Designing a minibinder against a Roseobacteraceae polyketide cyclase

The target is a polyketide cyclase from Roseobacteraceae.

Target sequence: MSFLDIELSARAKAQASIVISAPRDAVWALIADPETWPNWNRGVEWVGAVGPMAVGTKFEWRAGGMTIRSTVQVCDAPSVIGWAGWTPLISARQIWLLSAEGTHTRVETVEAFRGAYATLLPGHARRTIKSALEQGCSI

Starting binder sequence: QTEEELYAALLAGVRINAEDYIENNYPDASEEEREAILEKYRAELDEWLETLPPEVTTLEAPLGEADGAPLESSFGGQEGLKEFLQKKYGVQ

Co-folded model of the target and the binder:
Amino acid sequence: MSFLDIELSARAKAQASIVISAPRDAVWALIADPETWPNWNRGVEWVGAVGPMAVGTKFEWRAGGMTIRSTVQVCDAPSVIGWAGWTPLISARQIWLLSAEGTHTRVETVEAFRGAYATLLPGHARRTIKSALEQGCSI
Amino acid sequence: QTEEELYAALLAGVRINAEDYIENNYPDASEEEREAILEKYRAELDEWLETLPPEVTTLEAPLGEADGAPLESSFGGQEGLKEFLQKKYGVQ
């Protein structure tokens, strides 16, 4: 499934951008290590054991009251990391882009969703997903 | 038009999502493995439905509901990440 196919069929989309007063490698170390996510992302309840982060790495985690099964799709340290995630009701693609701005790091995220939840309850899904992204949760 | 119709539609969507998951991650799964994944997803759907408010039991998205709200939040949902790193680096 291509990213364009998700964009054409998605009923819910989210995008966020922030600038953080920290070096890019420090920001990368947190984002690219899912086992750290519960320490800084209130929406994440737990993350299972994760092997080395590379394209094809699979991991499970829980957020938004659902267990999410994810596979890394792009990993170009320290600039780009992205993964797909599946729950029973949602299929999502998420990409994080990090760029250095002097001593600061710009963090951009884009996530696109599809599946029965976003299709059948789009208002509720958008509010739920938007709230999760504002708390640093991808779902 | 009822809870039964919503459940049937959600279950059809779960089957599509489970097949997408299997095709992308376990394309060589046996029929038994595929069935186990489908049953796991159905059970997870049932668990999630127990958490919904009772009012969320009907199809809500009329075709004409234009929630074209743009993907607009420029500050992002990453405030937890920022706060964590600011504490670690002692900035401000």

All structures here are models, and every effect on binding is predicted rather than measured.

The first step, D20S+N25Y, has far lower predicted affinity than the parent sequence, the best design so far. Binder D20 originally hydrogen-bonds to target W86, while N25 rests against target K58 and W86 and hydrogen-bonds to T71. A shorter serine and a bulkier tyrosine may disrupt these bonds, but the variant cannot be placed reliably.

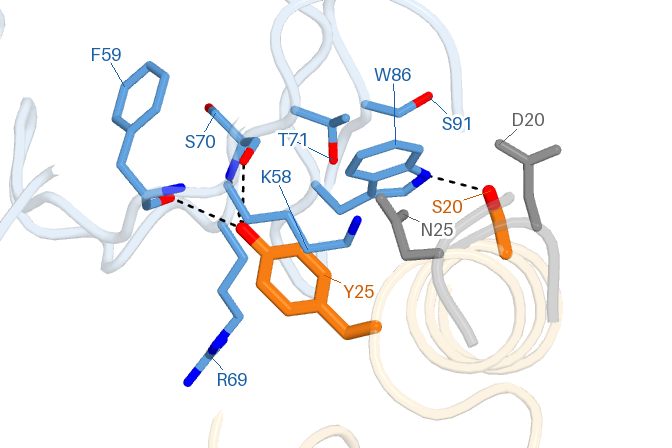
Binder D20S+N25Y near target K58, T71 and W86, with old side chains gray, new ones orange and target residues blue. Only one of the repeated predictions is pictured each time, with dashes for its possible hydrogen bonds; only those that persist from model to model count as bonds in the text.

With N17Y+N25L, the binder is predicted to be a much weaker hit. Binder N17 normally hydrogen-bonds to the target backbone at T87 and I90, and leucine cannot replace N25's side-chain bond to target T71. Lost polar contacts are a plausible cause, though the new pose is uncertain.

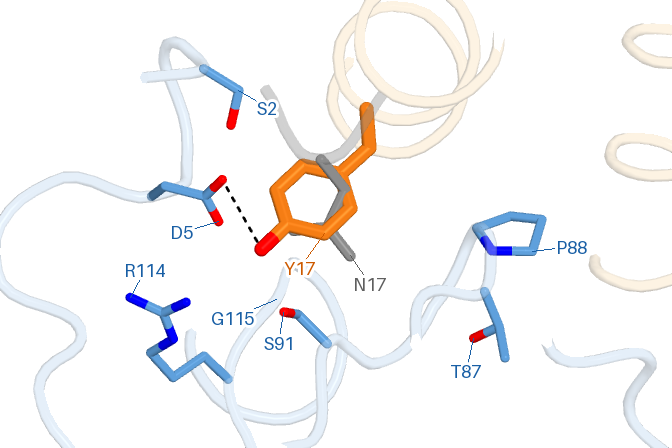
Binder N17Y near target T87, P88 and S91.

L52N+S74H is a neutral change in the prediction. Binder position 52 gives up a faint contact with target H124, while H74 begins to graze target N41 and W61. The pose shifts and binder L10 loses its packing against target L89. The parent sequence stays.

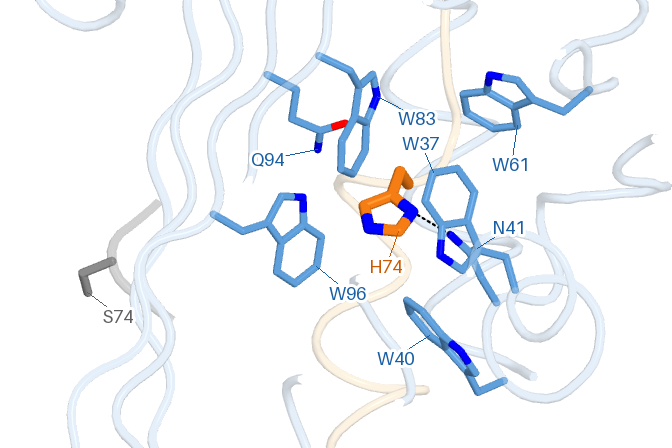
Binder S74H near target N41 and W61, with the old binder overlaid on the new pose.

After Y41E+L71W, the binder is expected to lose affinity. Binder Y41 lies against target R69, T87 and P88, whereas L71 only skims target K13 and A14. Removing the aromatic ring may cost packing, but there is no dependable pose to confirm it.

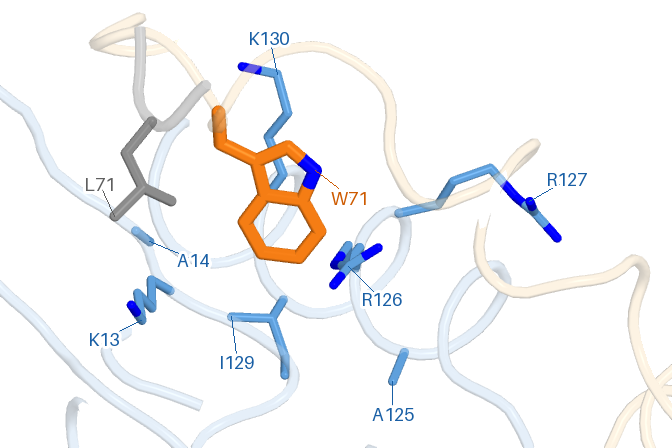
Binder L71W near target K13 and A14, overlaid on the earlier design's pose.

Variant L45Q+F75I has lower predicted affinity than the parent sequence. Binder L45 meets target L89, a greasy partner that probably suits glutamine less well, and F75 has no stable contact to lose. The variant's placement is unresolved.

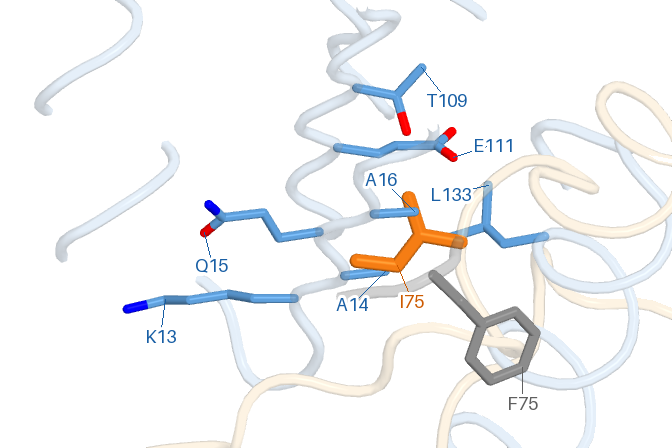
Binder F75I near target A14, Q15 and A16, overlaid on the earlier design's pose.

The binder with N17M+S73W is modelled as a comparable hit and is not kept. M17 trades backbone hydrogen bonds for packing along target P88 to S91 and G115. In a shifted pose, W73 reaches target W61, I68 and I90, where serine only brushed Q15 and A16. New hydrophobic contact may offset the lost bonds.

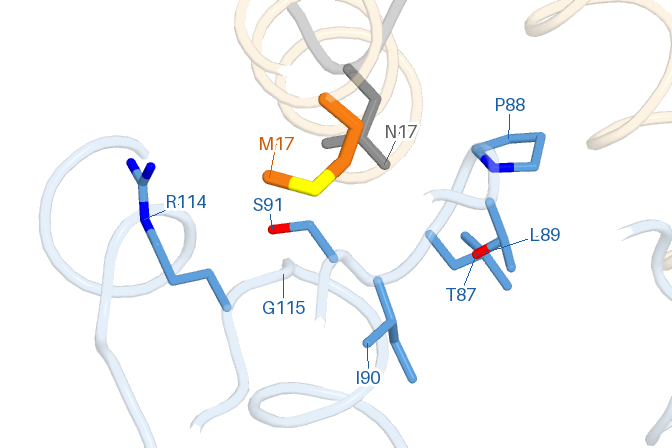
Binder N17M near target P88, L89, I90 and S91.

N17Q+L52M is a large predicted setback. Glutamine keeps the amide of binder N17 but adds a carbon, which could misalign it with the target backbone. Binder L52 has little contact to lose, but without a trustworthy pose neither mutation can take the blame alone.

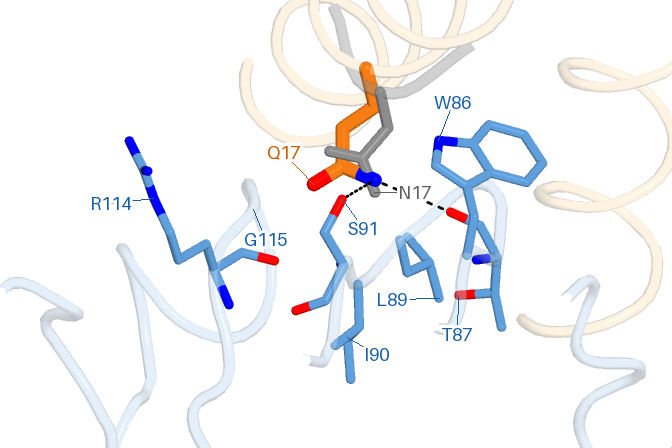
Binder N17Q near target T87, L89 and I90.

After G76Y+E79H, predicted affinity is about level with the parent sequence, which stays. Unlike glycine, Y76 contacts target R42 and A132, with a hydrogen bond to R42. Binder position 79 still only grazes target I18. The shifted pose adds a salt bridge from binder D20 to target R93, so the contacts leave the lack of gain unexplained.

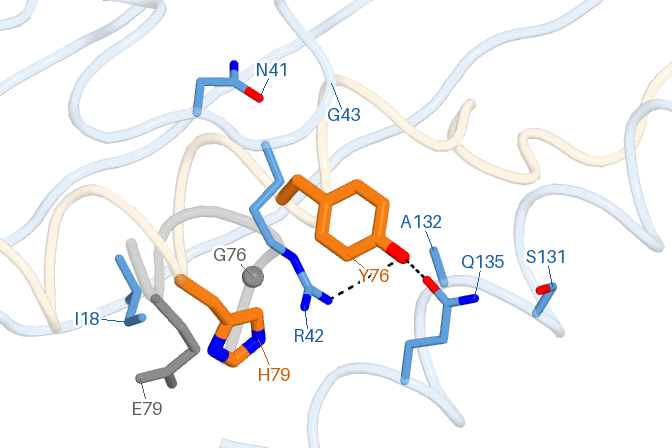
Binder G76Y+E79H near target I18, R42 and A132, with the old binder overlaid on the new pose.

Variant D67R+P70A has higher predicted affinity and becomes the parent sequence. These two positions in the binder's third helix had no lasting contact. Now both meet target F113, and R67 also lies against and hydrogen-bonds to target Y117. Removing proline may steady the helix too. The pose shifts, bringing binder L63 onto target L89 and rearranging N17's bonds to the target backbone.

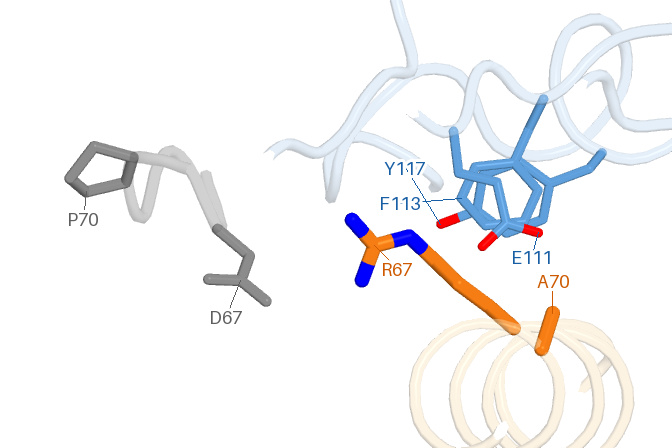
Binder D67R+P70A near target E111, F113 and Y117, with the old binder overlaid on the new pose.

With N17E+L59K, the binder is a far weaker predicted hit. E17 touches target P88 and I90 but loses the backbone hydrogen bonds to T87, P88, L89 and A116. Charged glutamate cannot donate to backbone carbonyls as asparagine can, which may contribute. Binder position 59 loses only a marginal contact with target L121.

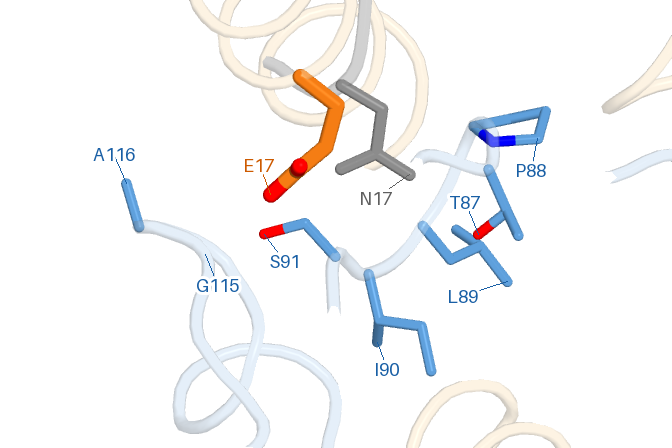
Binder N17E near target T87, P88, L89 and I90.

G13I+Y41W is a predicted improvement, and both mutations carry forward. In the first helix, I13 reaches target L89 and L120, where glycine offered almost nothing. In the second, W41 covers target R69, W86, T87 and P88, while the parent sequence's tyrosine meets only R69. Both probably help by burying more surface around this target loop.

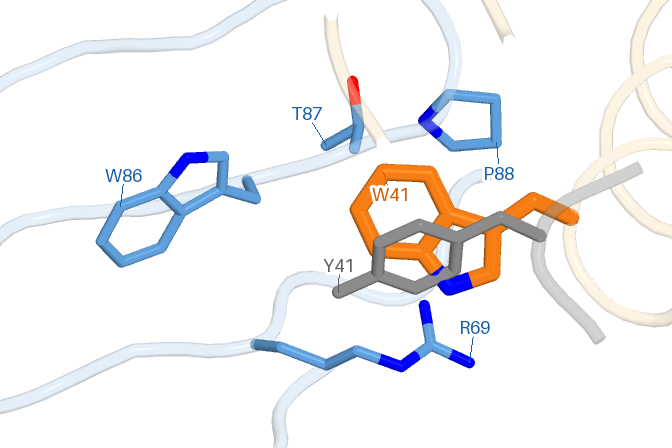
Binder Y41W near target R69, W86, T87 and P88.

After N25Y+K82F, the binder is expected to lose a great deal of affinity. Y25 keeps the asparagine's target partners and adds contacts with R69 and S70, while F82 meets target I18 and I20 just as lysine does. Binder A66 slips from target I90, and binder L85 from target A26, but the contacts hardly explain so large a drop.

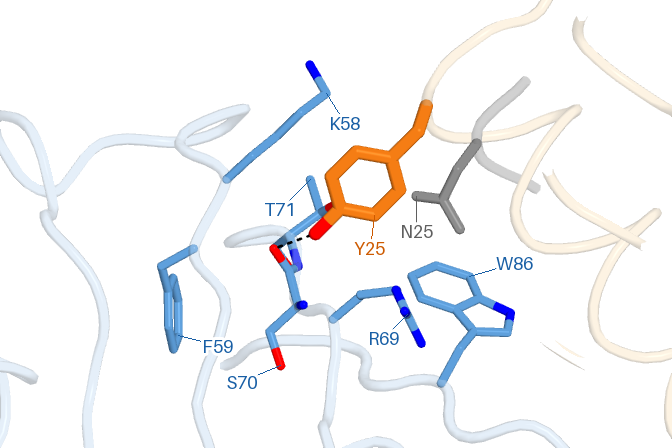
Binder N25Y near target K58, S70, T71 and W86.

Variant L10V+E44V has far lower computed affinity than the parent sequence. Binder position 10 skims target L89 either way. V44 touches target P88 but gives up the salt bridge to R69, which also loses contact with binder W41. The missing charge pair is the likelier cause, although binder Y26 and W48 lose some packing too.

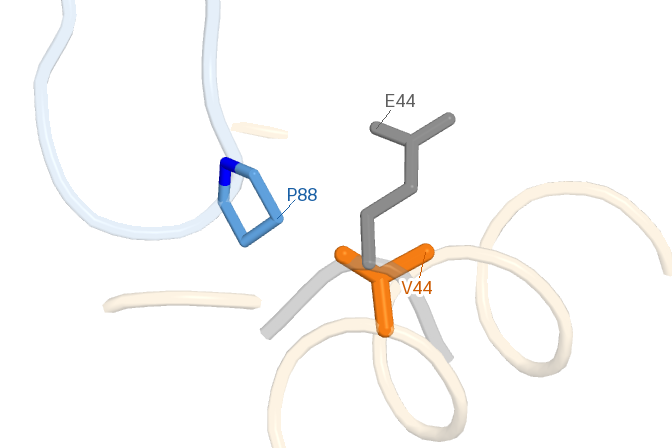
Binder E44V near target P88, with the old binder overlaid on the new pose.

The binder with Y26V+Q78E is predicted to be a weaker hit. V26 no longer reaches target K58. Binder Q78 nestles among target A16, I18, W96 and T109, hydrogen-bonding to T109 and the A16 backbone, while E78 keeps only the I18 contact. This site seems to prefer a neutral amide to a charge.

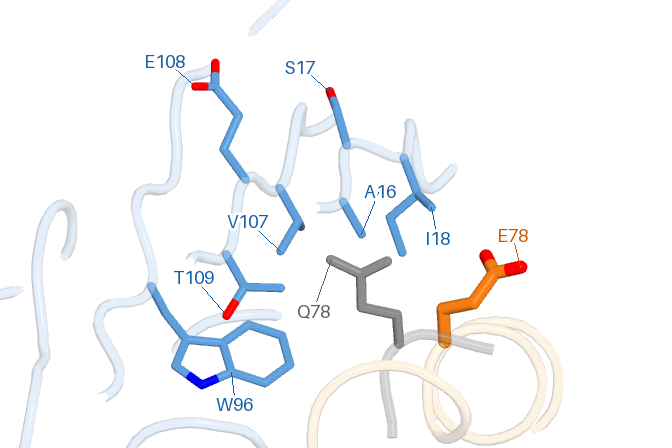
Binder Q78E near target A16, I18, W96 and T109.

A66L+F75Y comes out as a neutral change in the model and is not kept. L66 extends alanine's contact with target I90 to M66 and L89. Y75 stays against target A16 but exchanges packing with A14 and Q15 for a hydrogen bond to the Q15 backbone. The gains and losses may cancel.

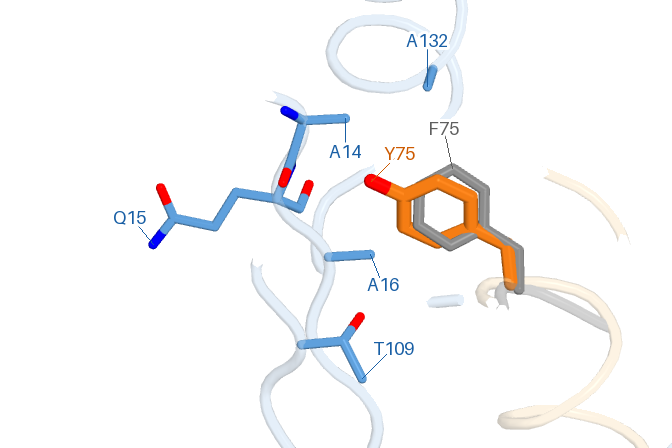
Binder F75Y near target A14, Q15 and A16.

After W48Y+P62V, the binder is expected to gain affinity, and it becomes the parent sequence. Y48 keeps target M66 and L89 but drops tryptophan's contacts with G64 and G65. Binder position 62 still just brushes target L89. The benefit may be indirect, since hydrogen bonds appear from binder N17 to the target T87 backbone and from binder S74 to target Q94.

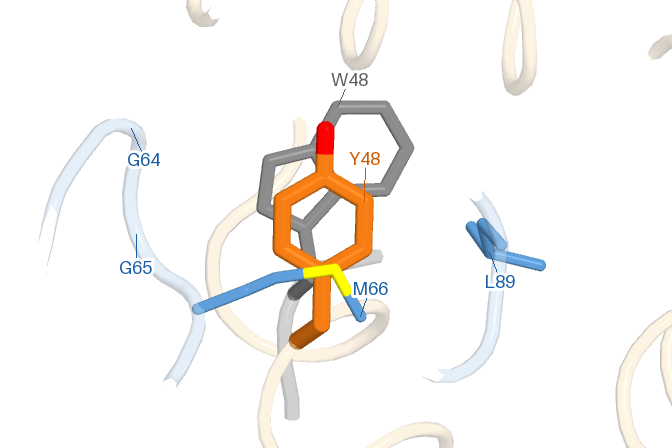
Binder W48Y near target G64, G65, M66 and L89.

Variant L63Y+E79W has predicted affinity similar to the parent sequence, which stays. Binder position 63 swaps target L89 and Y117 for I90, and W79 makes fuller contact with target I18 than glutamate does. Binder K82 gains a hydrogen bond to the target V19 backbone. It looks like an even trade.

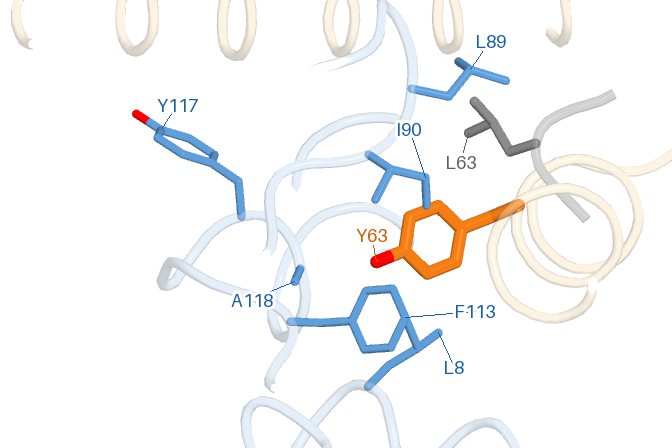
Binder L63Y near target L89, I90 and Y117.

The best design overall carries G13I+Y41W+W48Y+P62V+D67R+P70A. It is predicted to bind far better than the start, with a confidently modelled interface.

Final binder sequence: QTEEELYAALLAIVRINAEDYIENNYPDASEEEREAILEKWRAELDEYLETLPPEVTTLEAVLGEARGAALESSFGGQEGLKEFLQKKYGVQ

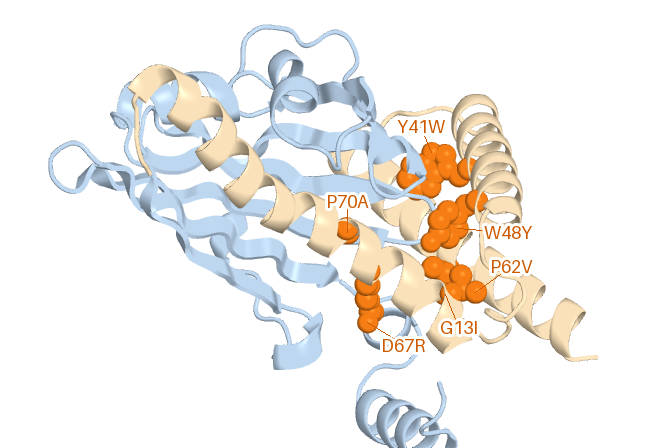
The whole final complex, with the target pale blue, the binder pale orange and side chains that differ from the start as orange spheres.

The predictions favor a binder that surrounds target W86 to I90 with hydrophobic and aromatic side chains, here I13, Y21, W41, L45, Y48 and L63. Binder R67 and a small A70 cover target F113. Binder L81, F84, L85 and Y89, never varied here, cover a second greasy patch around target I20, A22, L30 and W40.

They also favor well-matched polar groups: binder N17 against the backbone of target T87 to L89, a compact N25 at target T71, an acidic E44 opposite target R69, and a neutral Q78 at target A16 and T109. Mutations come in pairs throughout, so each single-position preference is an inference. With that caution, avoid tyrosine, glutamine or glutamate at binder position 17, although methionine is tolerated alongside S73W. Avoid larger, greasier residues at 25, a charge at 41 or 78, a polar residue at 45, and loss of the acid at 44. Extra contacts alone do not ensure better predicted binding.